# Reading an antibody interface on a mycobacterial Tuf-like protein

A loop arginine, with a phenylalanine right beside it, is the most distinctive residue of this site on the iron-regulated elongation factor Tu Tuf-like protein from Mycobacteriaceae. The binder is an antibody Fv, and numbering runs sequentially along each chain shown.

Target sequence: MFRMTVQDVFFIRGRGIVATGRVEHGELRVGDEVRINDGSGVRVDAIEAFRKKLDTAKAGDNVGLLFKKLTKSDLAAGDVITAADAFLA

Starting design: VH: EVQLVQSGAEVKKPGSSVKVSCKASGGIFSNYAISWVRQAPGQGLEWMGGIILINDTTNYAQKFQGRVTITADESTSTAYMELSSLRSEDTAVYYCARGFDDPDQIGIKSWGQGTLVTVSS VL: NFMLTQPHSVSESPGKTVTISCTRSSGIIEFHGVYWYQQRPGSAPTTVIYRSDERPSGVPDRFSGSIDSSSNSASLTISGLKTEDEADYYCQSVDRSNKLAVFGGGTKLTVL

Computed backbone of the complex, before any changes:
């Protein structure tokens, strides 16, 4: 199960909302659906690390998750982002 | 290359206001942020606030909220910082500072020469 | 909000290497970026590192910046230390959520 606790949230003009954190466990791919605090599912539109884009976030990575369909009020520091592993679903 | 030239030193009485100007030359004035940073004698750098011209956004450090006003005149490529209700602890060198040509970069690329404001009775 | 913590002073001999740390109290430092400024006595600051590890034109390549993810810190490293490097050094980072800048307290570098 993918899990990340949000450390920061910021807006990138023309791109969307970014939630940053360290991946606690599991993996996440661009396009996967996640839940914020067990809420409704939302698609992750991009995954970024320092100076590069990633296709996959893995445990231990510091990443920013980009959400084109969210606004700043949808995320806050301390929120928990989760997704089920494809193997378990 | 952008150069920043600030107005001259000022001596002010407590309770008055000061308005420091910062004329930018070179570059496209609307494409970068202008920040104001002060330094009291023997002290470190203190960010006061900034203006991001391309999206007309002004942000102030909480310490100065309500006393500082940052404006810009695009037609003259000049930014202004006005600090009101001056006190002796406002004695400092006031710097204007130019950001990079990316509004997501809030760091400082180049610095003005500084303007000494002395607040004394 | 967050704080940036720098050592108050560091010293090292000419020709050696010095490292000045800058630790961010909250938020992942590499996503907010770090800038380093040099200020010689009586002068305006000048930018020596931007975007954590890049040098402006005219800054010697003996100045370098880096990030340590595990300690949530940035470092300014000056190799081949020269007496003219004796100055105050400030790190700066940002609160990208609120478009605010924060300076560290500054580090006095003495070249012995």
């Amino acid at each position: 199960m993918f899990r990340m606790t949000v450390q920061d949230v910021f807006f990138i003009r023309g791109r969307g909302i970014v939630a940053t954190g360290r991946v606690e466990h599991g993996e996440l791919r661009v396009g996967d659906e996640v839940r914020i605090n067990d809420g409704s599912g939302v698609r992750v539109d991009a995954i970024e690390a320092f100076r590069k884009k990633l296709d996959t976030a893995k445990a231990g990575d510091n990443v920013g998750l980009l959400f084109k369909k969210l606004t700043k009020s949808d995320l806050a520091a301390g929120d928990v982002i989760t997704a089920a592993d494809a193997f378990l679903a | 290359e952008v150069q920043l030239v600030q107005s001259g030193a000022e001596v002010k009485k407590p309770g008055s206001s000061v308005k420091v100007s910062c004329k930018a030359s070179g570059g496209i004035f609307s494409n970068y942020a202008i920040s104001w940073v002060r330094q009291a004698p023997g002290q470190g750098l203190e960010w006061m606030g900034g203006i991001i011209l391309i999206n007309d956004t002004t942000n102030y450090a909480q310490k100065f909220q309500g006393r500082v006003t940052i404006t810009a005149d695009e037609s003259t490529s000049t930014a202004y910082m006005e600090l009101s209700s001056l006190r002796s602890e406002d004695t400092a060198v006031y710097y204007c500072a130019r950001g990079f040509d990316d509004p997501d970069q809030i760091g400082i690329k180049s610095w003005g020469q500084g303007t000494l404001v002395t607040v004394s009775s | 909000n967050f704080m940036l913590t720098q050592p108050h002073s560091v010293s090292e001999s000419p020709g050696k290497t010095v490292t000045i740390s800058c630790t961010r109290s909250s938020g992942i430092i590499e996503f907010h970026g770090v800038y380093w400024y040099q200020q010689r006595p009586g002068s305006a600051p000048t930018t020596v590192i931007y975007r954590s590890d890049e040098r402006p034109s005219g800054v010697p390549d003996r100045f370098s910046g880096s990030i340590d993810s595990s300690s949530n810190s940035a470092s300014l490293t000056i190799s081949g230390l020269k007496t003219e490097d004796e100055a105050d050094y400030y790190c700066q980072s940002v609160d990208r959520s609120n478009k605010l800048a924060v300076f560290g307290g500054g580090t006095k570098l003495t070249v012995l």

The structures are computed rather than measured, so read every effect on binding as a prediction. Each design makes one swap in the running best, which is initially the starting design.

1. Problem: Does light-chain S97Y, in CDR-L3, compromise binding relative to the running best? Solution: No, it is a large predicted improvement. The starting design has no reliable placement on the target. With the swap, light-chain Tyr97 rests against target Phe10, Ile12 and Val18 and hydrogen-bonds to target Glu48. Tyrosine seems to suit this spot because its ring covers a hydrophobic patch while its hydroxyl reaches a carboxylate. The swap is carried forward.

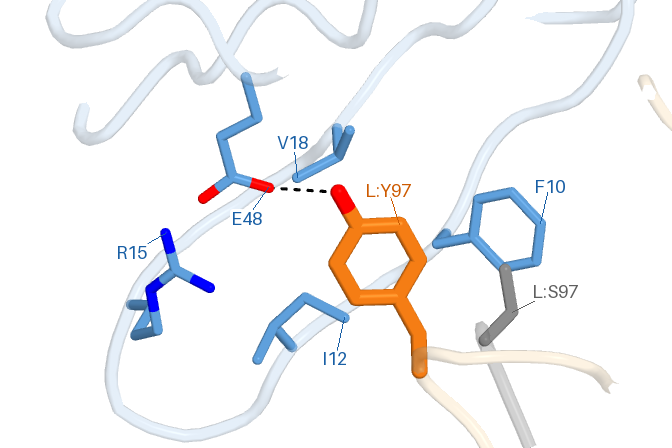
Light-chain S97Y near target Phe10, Ile12, Val18 and Glu48, with the old binder laid onto the new pose, the old side chain gray, the new one orange and target residues blue. In every panel, a dashed line is a polar contact in that particular model; the text counts only contacts that most of the models share.

2. Problem: True or false: heavy-chain Q105D, in CDR-H3, would boost affinity for the target. Solution: True, predicted affinity goes up. The glutamine only grazes target Arg51, whereas the aspartate forms a salt bridge with it. Heavy-chain Asp102 gains a salt bridge to the same arginine, so the benefit probably comes from better charge pairing across this loop. This design becomes the running best.

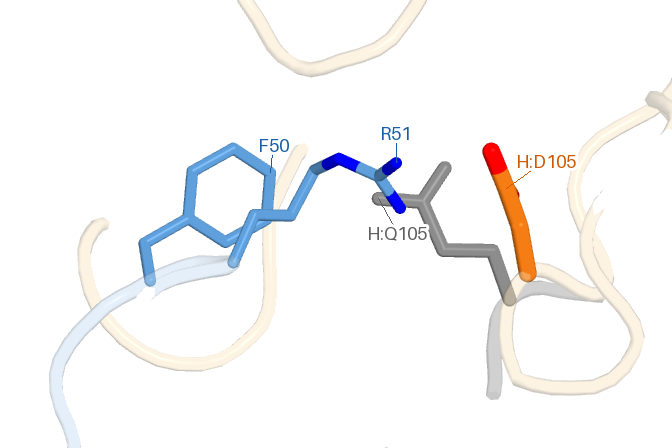
Heavy-chain Q105D beside target Phe50 and Arg51.

3. Problem: How would light-chain Y97T change engagement with the target? Solution: It greatly weakens modelled engagement. The tyrosine's hydrophobic contacts and its bond to target Glu48 give way to a complex with no dependable pose. Threonine has a hydroxyl but is probably too short to span the same surface. Tyrosine stays.

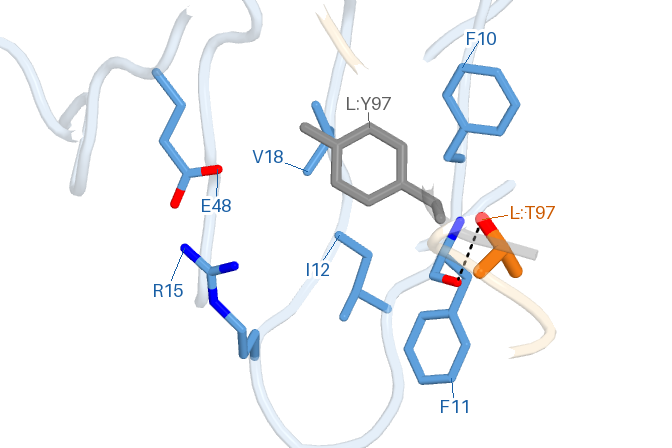
Light-chain Y97T with target Phe10, Ile12, Val18 and Glu48.

4. Problem: Should light-chain Y97L be considered a downgrade from the running best? Solution: Yes, a steep predicted downgrade. Leucine might seem a fair partner for target Phe10, Ile12 and Val18, yet the binder no longer settles convincingly on the target. Hydrophobicity alone apparently cannot replace a flat ring with a polar tip, and the swap is dropped.

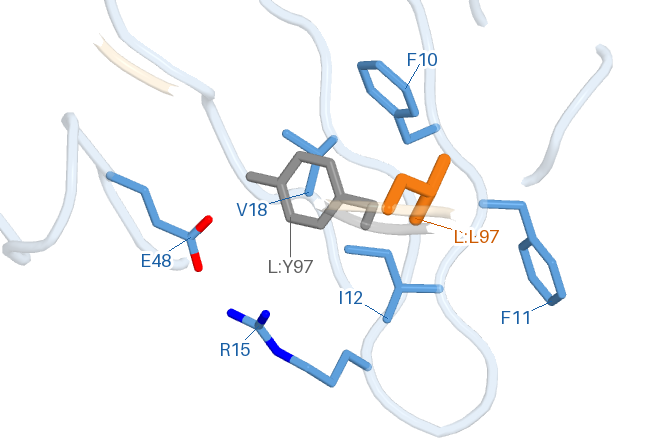
Light-chain Y97L, laid onto the earlier design's pose, near target Phe10, Ile12, Val18 and Glu48.

5. Problem: What is your verdict on light-chain Y97S: a help, a hindrance, or neither? Solution: A major hindrance to predicted binding. Serine still meets target Phe10 and hydrogen-bonds to the backbone of target Phe11, but it misses target Ile12, Val18 and Glu48. The pose shifts, bringing heavy-chain Asp104 to target Arg51 and light-chain Glu30 to target Phe50. Meanwhile, light-chain Phe31 leaves target Ala49 and Val63, and light-chain Arg51 leaves target Phe50. The new contacts evidently do not make up the loss, so tyrosine remains.

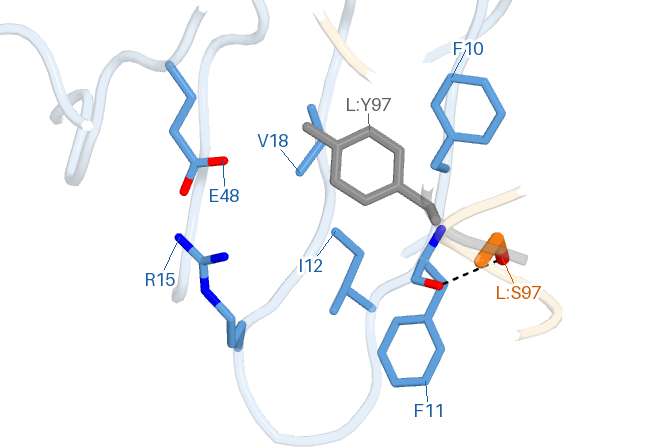
Light-chain Y97S among target Phe10, Phe11, Ile12, Val18 and Glu48.

6. Problem: Does light-chain I28S, in CDR-L1, compromise binding? Solution: No, it is predicted to roughly match the running best. Isoleucine lies against target Gln7, Gly21 and Asn62, of which serine keeps only Asn62. New packing elsewhere may compensate, as light-chain Phe31 meets target Asn62 and light-chain Asp95 meets target Phe10. With no clear gain, isoleucine is retained.

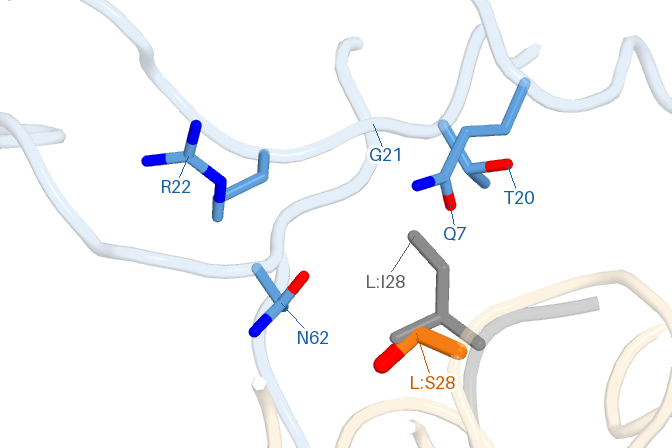
Light-chain I28S near target Gln7, Gly21 and Asn62.

7. Problem: True or false: light-chain R51Y, in CDR-L2, would raise affinity. Solution: True, computed affinity rises. The binder's arginine lies against target Phe50 and Arg51, putting positive charges close together. Tyrosine preserves that packing and hydrogen-bonds to target Arg51, plausibly replacing repulsion with attraction. Heavy-chain Asp105 loses its salt bridge to that arginine, but the trade is favorable and the swap joins the running best.

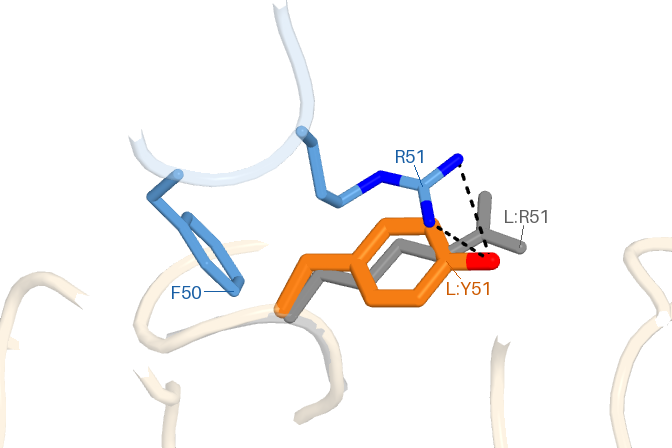
Light-chain R51Y beside target Phe50 and Arg51.

8. Problem: How would light-chain I28L alter engagement with the target? Solution: It sharply weakens predicted engagement. In the current running best, isoleucine touches target Gln7, Thr20, Gly21 and Asn62, and leucine keeps all but Thr20. Branching may matter for the loop's fit, but the lost contact hardly explains so large a drop, given that serine is tolerated in design 6. The swap is not kept.

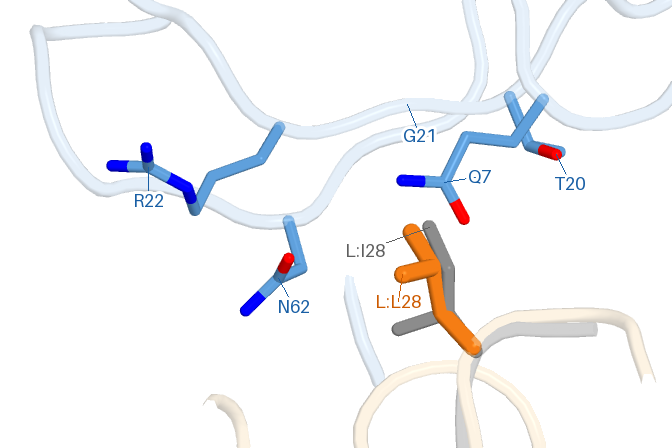
Light-chain I28L with target Gln7, Thr20, Gly21 and Asn62.

9. Problem: Would light-chain G27S, in CDR-L1, count as a downgrade? Solution: Yes, it is a predicted downgrade. Glycine only brushes target Asp8, while serine hydrogen-bonds to it, and light-chain Asp95 gains contact with target Phe10. These additions do not account for the result. Perhaps the loop needs a backbone shape that glycine adopts more easily. Glycine stays.

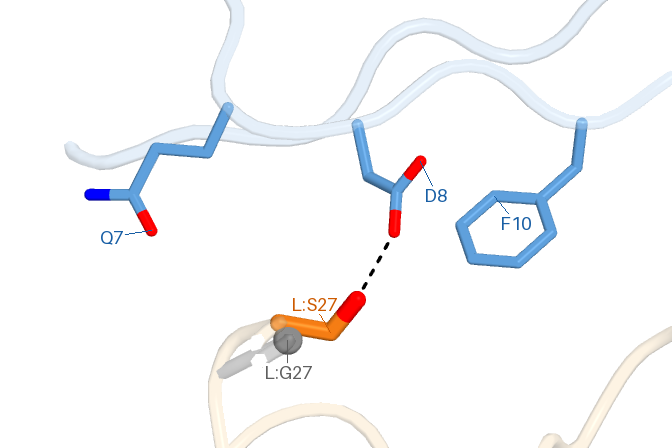
Light-chain G27S near target Gln7, Asp8 and Phe10.

10. Problem: Is light-chain G33M, also in CDR-L1, a help, a hindrance, or neither? Solution: A severe hindrance to modelled binding. Glycine makes glancing contact with target Phe50, and with methionine the binder cannot be placed reliably. There may simply be no room for a long side chain here. The running best stands.

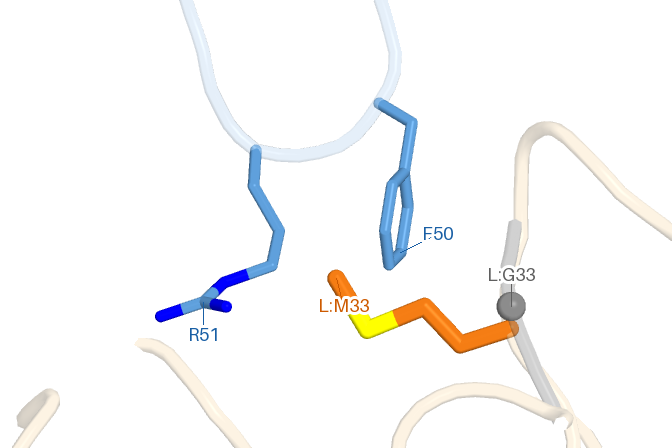
Light-chain G33M beside target Phe50 and Arg51.

11. Problem: Does light-chain D95N, in CDR-L3, compromise binding? Solution: Yes, predicted binding suffers. Both residues merely skim target Phe10, so the contacts offer no explanation. Because the side chains are similar in size, the aspartate's charge may help organize its own loop. Aspartate is retained.

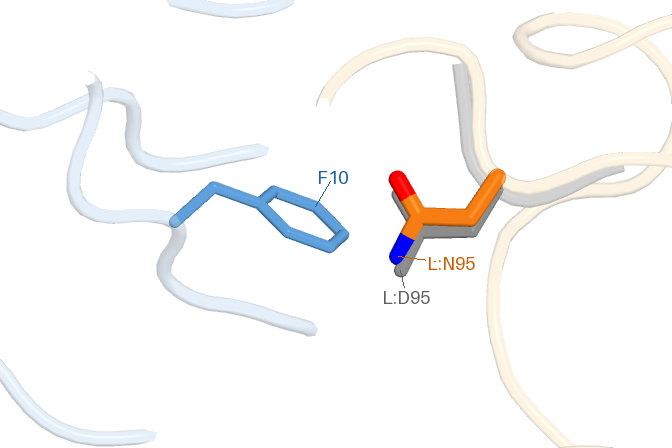
Light-chain D95N next to target Phe10.

12. Problem: True or false: light-chain Y97V would boost affinity. Solution: False; expected affinity falls a long way. Of the tyrosine's partners, valine reaches only target Phe10. Light-chain Glu30 gains contacts with target Phe50 and Asn62, as does heavy-chain Asp105 with target Arg51, but light-chain Phe31 loses target Ala49, Val63 and Gly64. As with serine, shortening this side chain appears to unseat a neighboring aromatic residue. The swap is dropped.

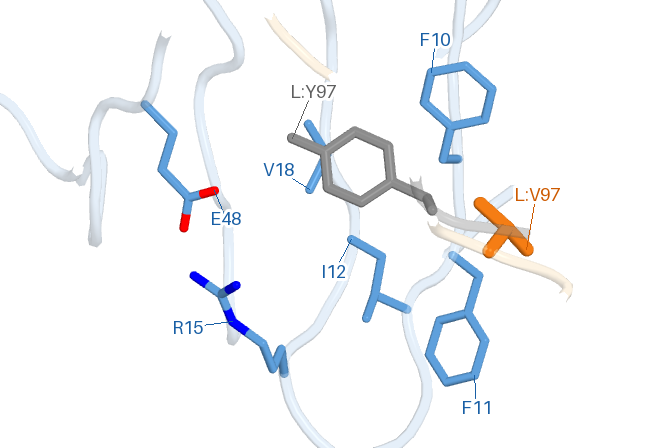
Light-chain Y97V with target Phe10, Ile12, Val18 and Glu48.

13. Problem: What would light-chain Y97N do to engagement with the target? Solution: It leaves computed engagement much weaker. No trustworthy pose emerges. Asparagine can form hydrogen bonds, but it probably lacks both the reach for target Glu48 and the nonpolar surface for target Phe10, Ile12 and Val18. Tyrosine keeps its place.

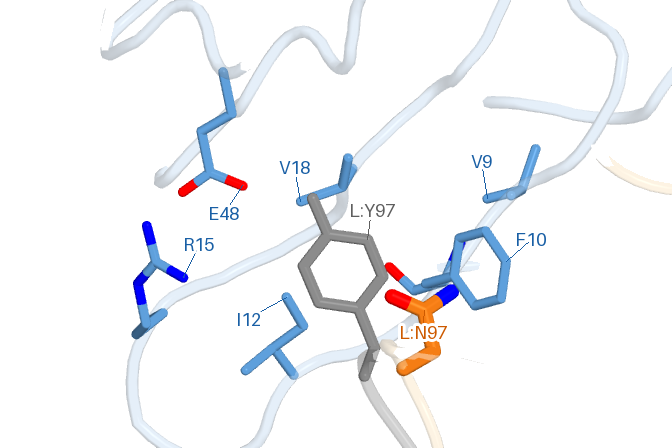
Light-chain Y97N, laid onto the earlier design's pose, near target Phe10, Ile12, Val18 and Glu48.

14. Problem: Should we regard heavy-chain D102H, in CDR-H3, as a downgrade? Solution: Yes, the prediction is a downgrade. Aspartate forms a salt bridge with target Arg51, whereas histidine makes no lasting target contact. A mostly neutral ring is presumably a poor substitute for a carboxylate facing an arginine. Aspartate stays.

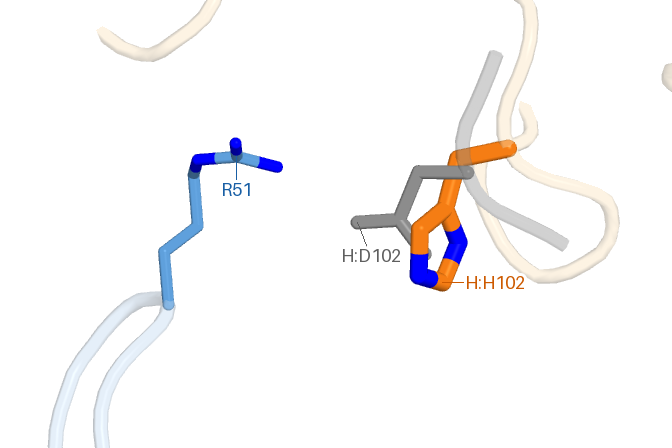
Heavy-chain D102H beside target Arg51.

15. Problem: How do you judge light-chain G27R: a help, a hindrance, or neither? Solution: A large predicted hindrance. Where glycine scarcely meets target Asp8, arginine forms a salt bridge with it and lies against both it and target Phe10. Again the contacts do not explain the decline. Together with the serine result, this suggests that glycine's flexibility or small size is worth more than a bond to target Asp8. The swap is discarded.

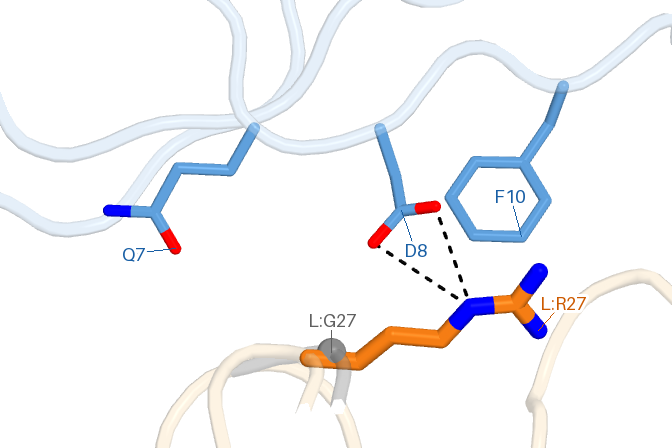
Light-chain G27R near target Gln7, Asp8 and Phe10.

16. Problem: Does light-chain L100P, in CDR-L3, compromise binding? Solution: Yes, it badly compromises predicted binding. Neither residue touches the target consistently, but light-chain Phe31 loses its contact with target Glu48. Proline restricts the backbone and removes an amide hydrogen, so it may distort CDR-L3 and disturb the adjacent CDR-L1. Leucine remains.

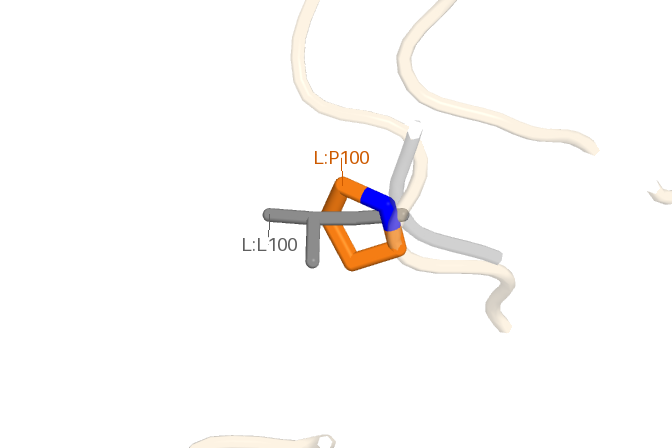
Light-chain L100P, with no target residue close enough to be drawn.

17. Problem: True or false: light-chain E30R, in CDR-L1, would increase affinity. Solution: False; modelled affinity drops steeply. Glutamate hydrogen-bonds to target Asn62, while arginine only grazes target Phe50 and Asn62. Target Glu48 also loses its packing with light-chain Phe31 and its salt bridge with light-chain Arg96. The longer, oppositely charged side chain seems to upset a wider network, and it is not adopted.

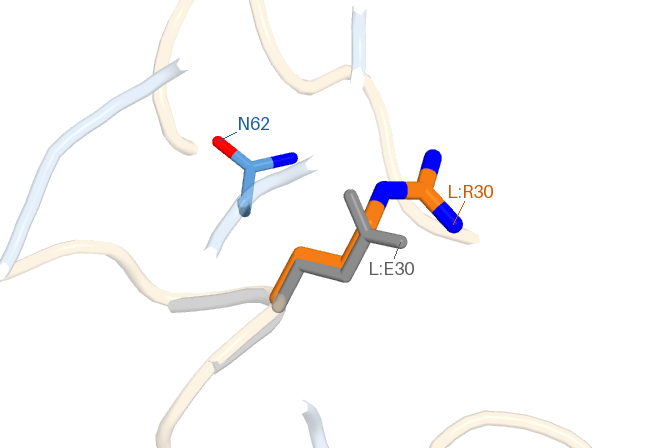
Light-chain E30R next to target Asn62.

The best design overall is design 7, which combines light-chain R51Y+S97Y with heavy-chain Q105D. It has a confidently modelled interface and is predicted to bind far better than the start.

Final design: VH: EVQLVQSGAEVKKPGSSVKVSCKASGGIFSNYAISWVRQAPGQGLEWMGGIILINDTTNYAQKFQGRVTITADESTSTAYMELSSLRSEDTAVYYCARGFDDPDDIGIKSWGQGTLVTVSS VL: NFMLTQPHSVSESPGKTVTISCTRSSGIIEFHGVYWYQQRPGSAPTTVIYYSDERPSGVPDRFSGSIDSSSNSASLTISGLKTEDEADYYCQSVDRYNKLAVFGGGTKLTVL

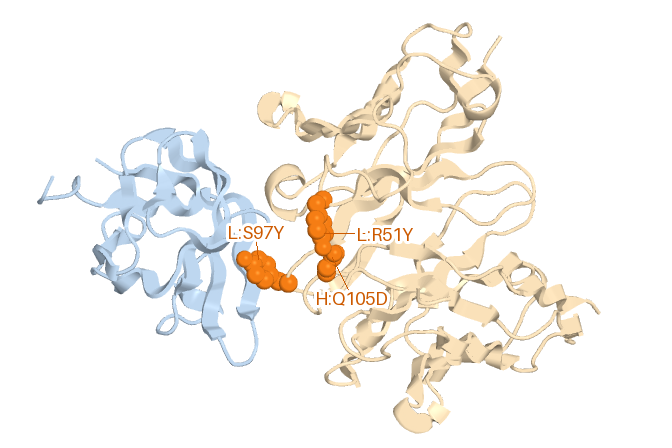
The whole final complex, with the target pale blue, the binder pale orange and the side chains that differ from the start as orange spheres.

On the target's strands, the predictions favor tyrosine at light-chain position 97, where it covers target Phe10, Ile12 and Val18 and bonds to target Glu48. Every smaller polar or aliphatic replacement tried fares far worse. Around it, light-chain Phe31 lies across target Thr20, Glu48, Ala49, Val63 and Gly64, light-chain His32 meets target Phe10, and light-chain Arg96 pairs with target Glu48, although no swap tests these residues directly. Glutamate is preferred to arginine at light-chain position 30, facing target Asn62. Light-chain position 28 accepts isoleucine or, in the background tested, serine, but disfavors leucine.

At target Arg51, the predictions favor an acidic partner, heavy-chain Asp102, and a neutral aromatic hydrogen-bonding partner, light-chain Tyr51, in place of a competing positive charge. Heavy-chain Asp105 helps when introduced, though its own salt bridge does not persist.

The predictions also favor keeping light-chain Gly27, Gly33, Asp95 and Leu100, despite their sparse or absent target contact. They argue against enlarging those glycines, neutralizing that aspartate or replacing that leucine with proline, and against judging a swap only by the contacts it adds.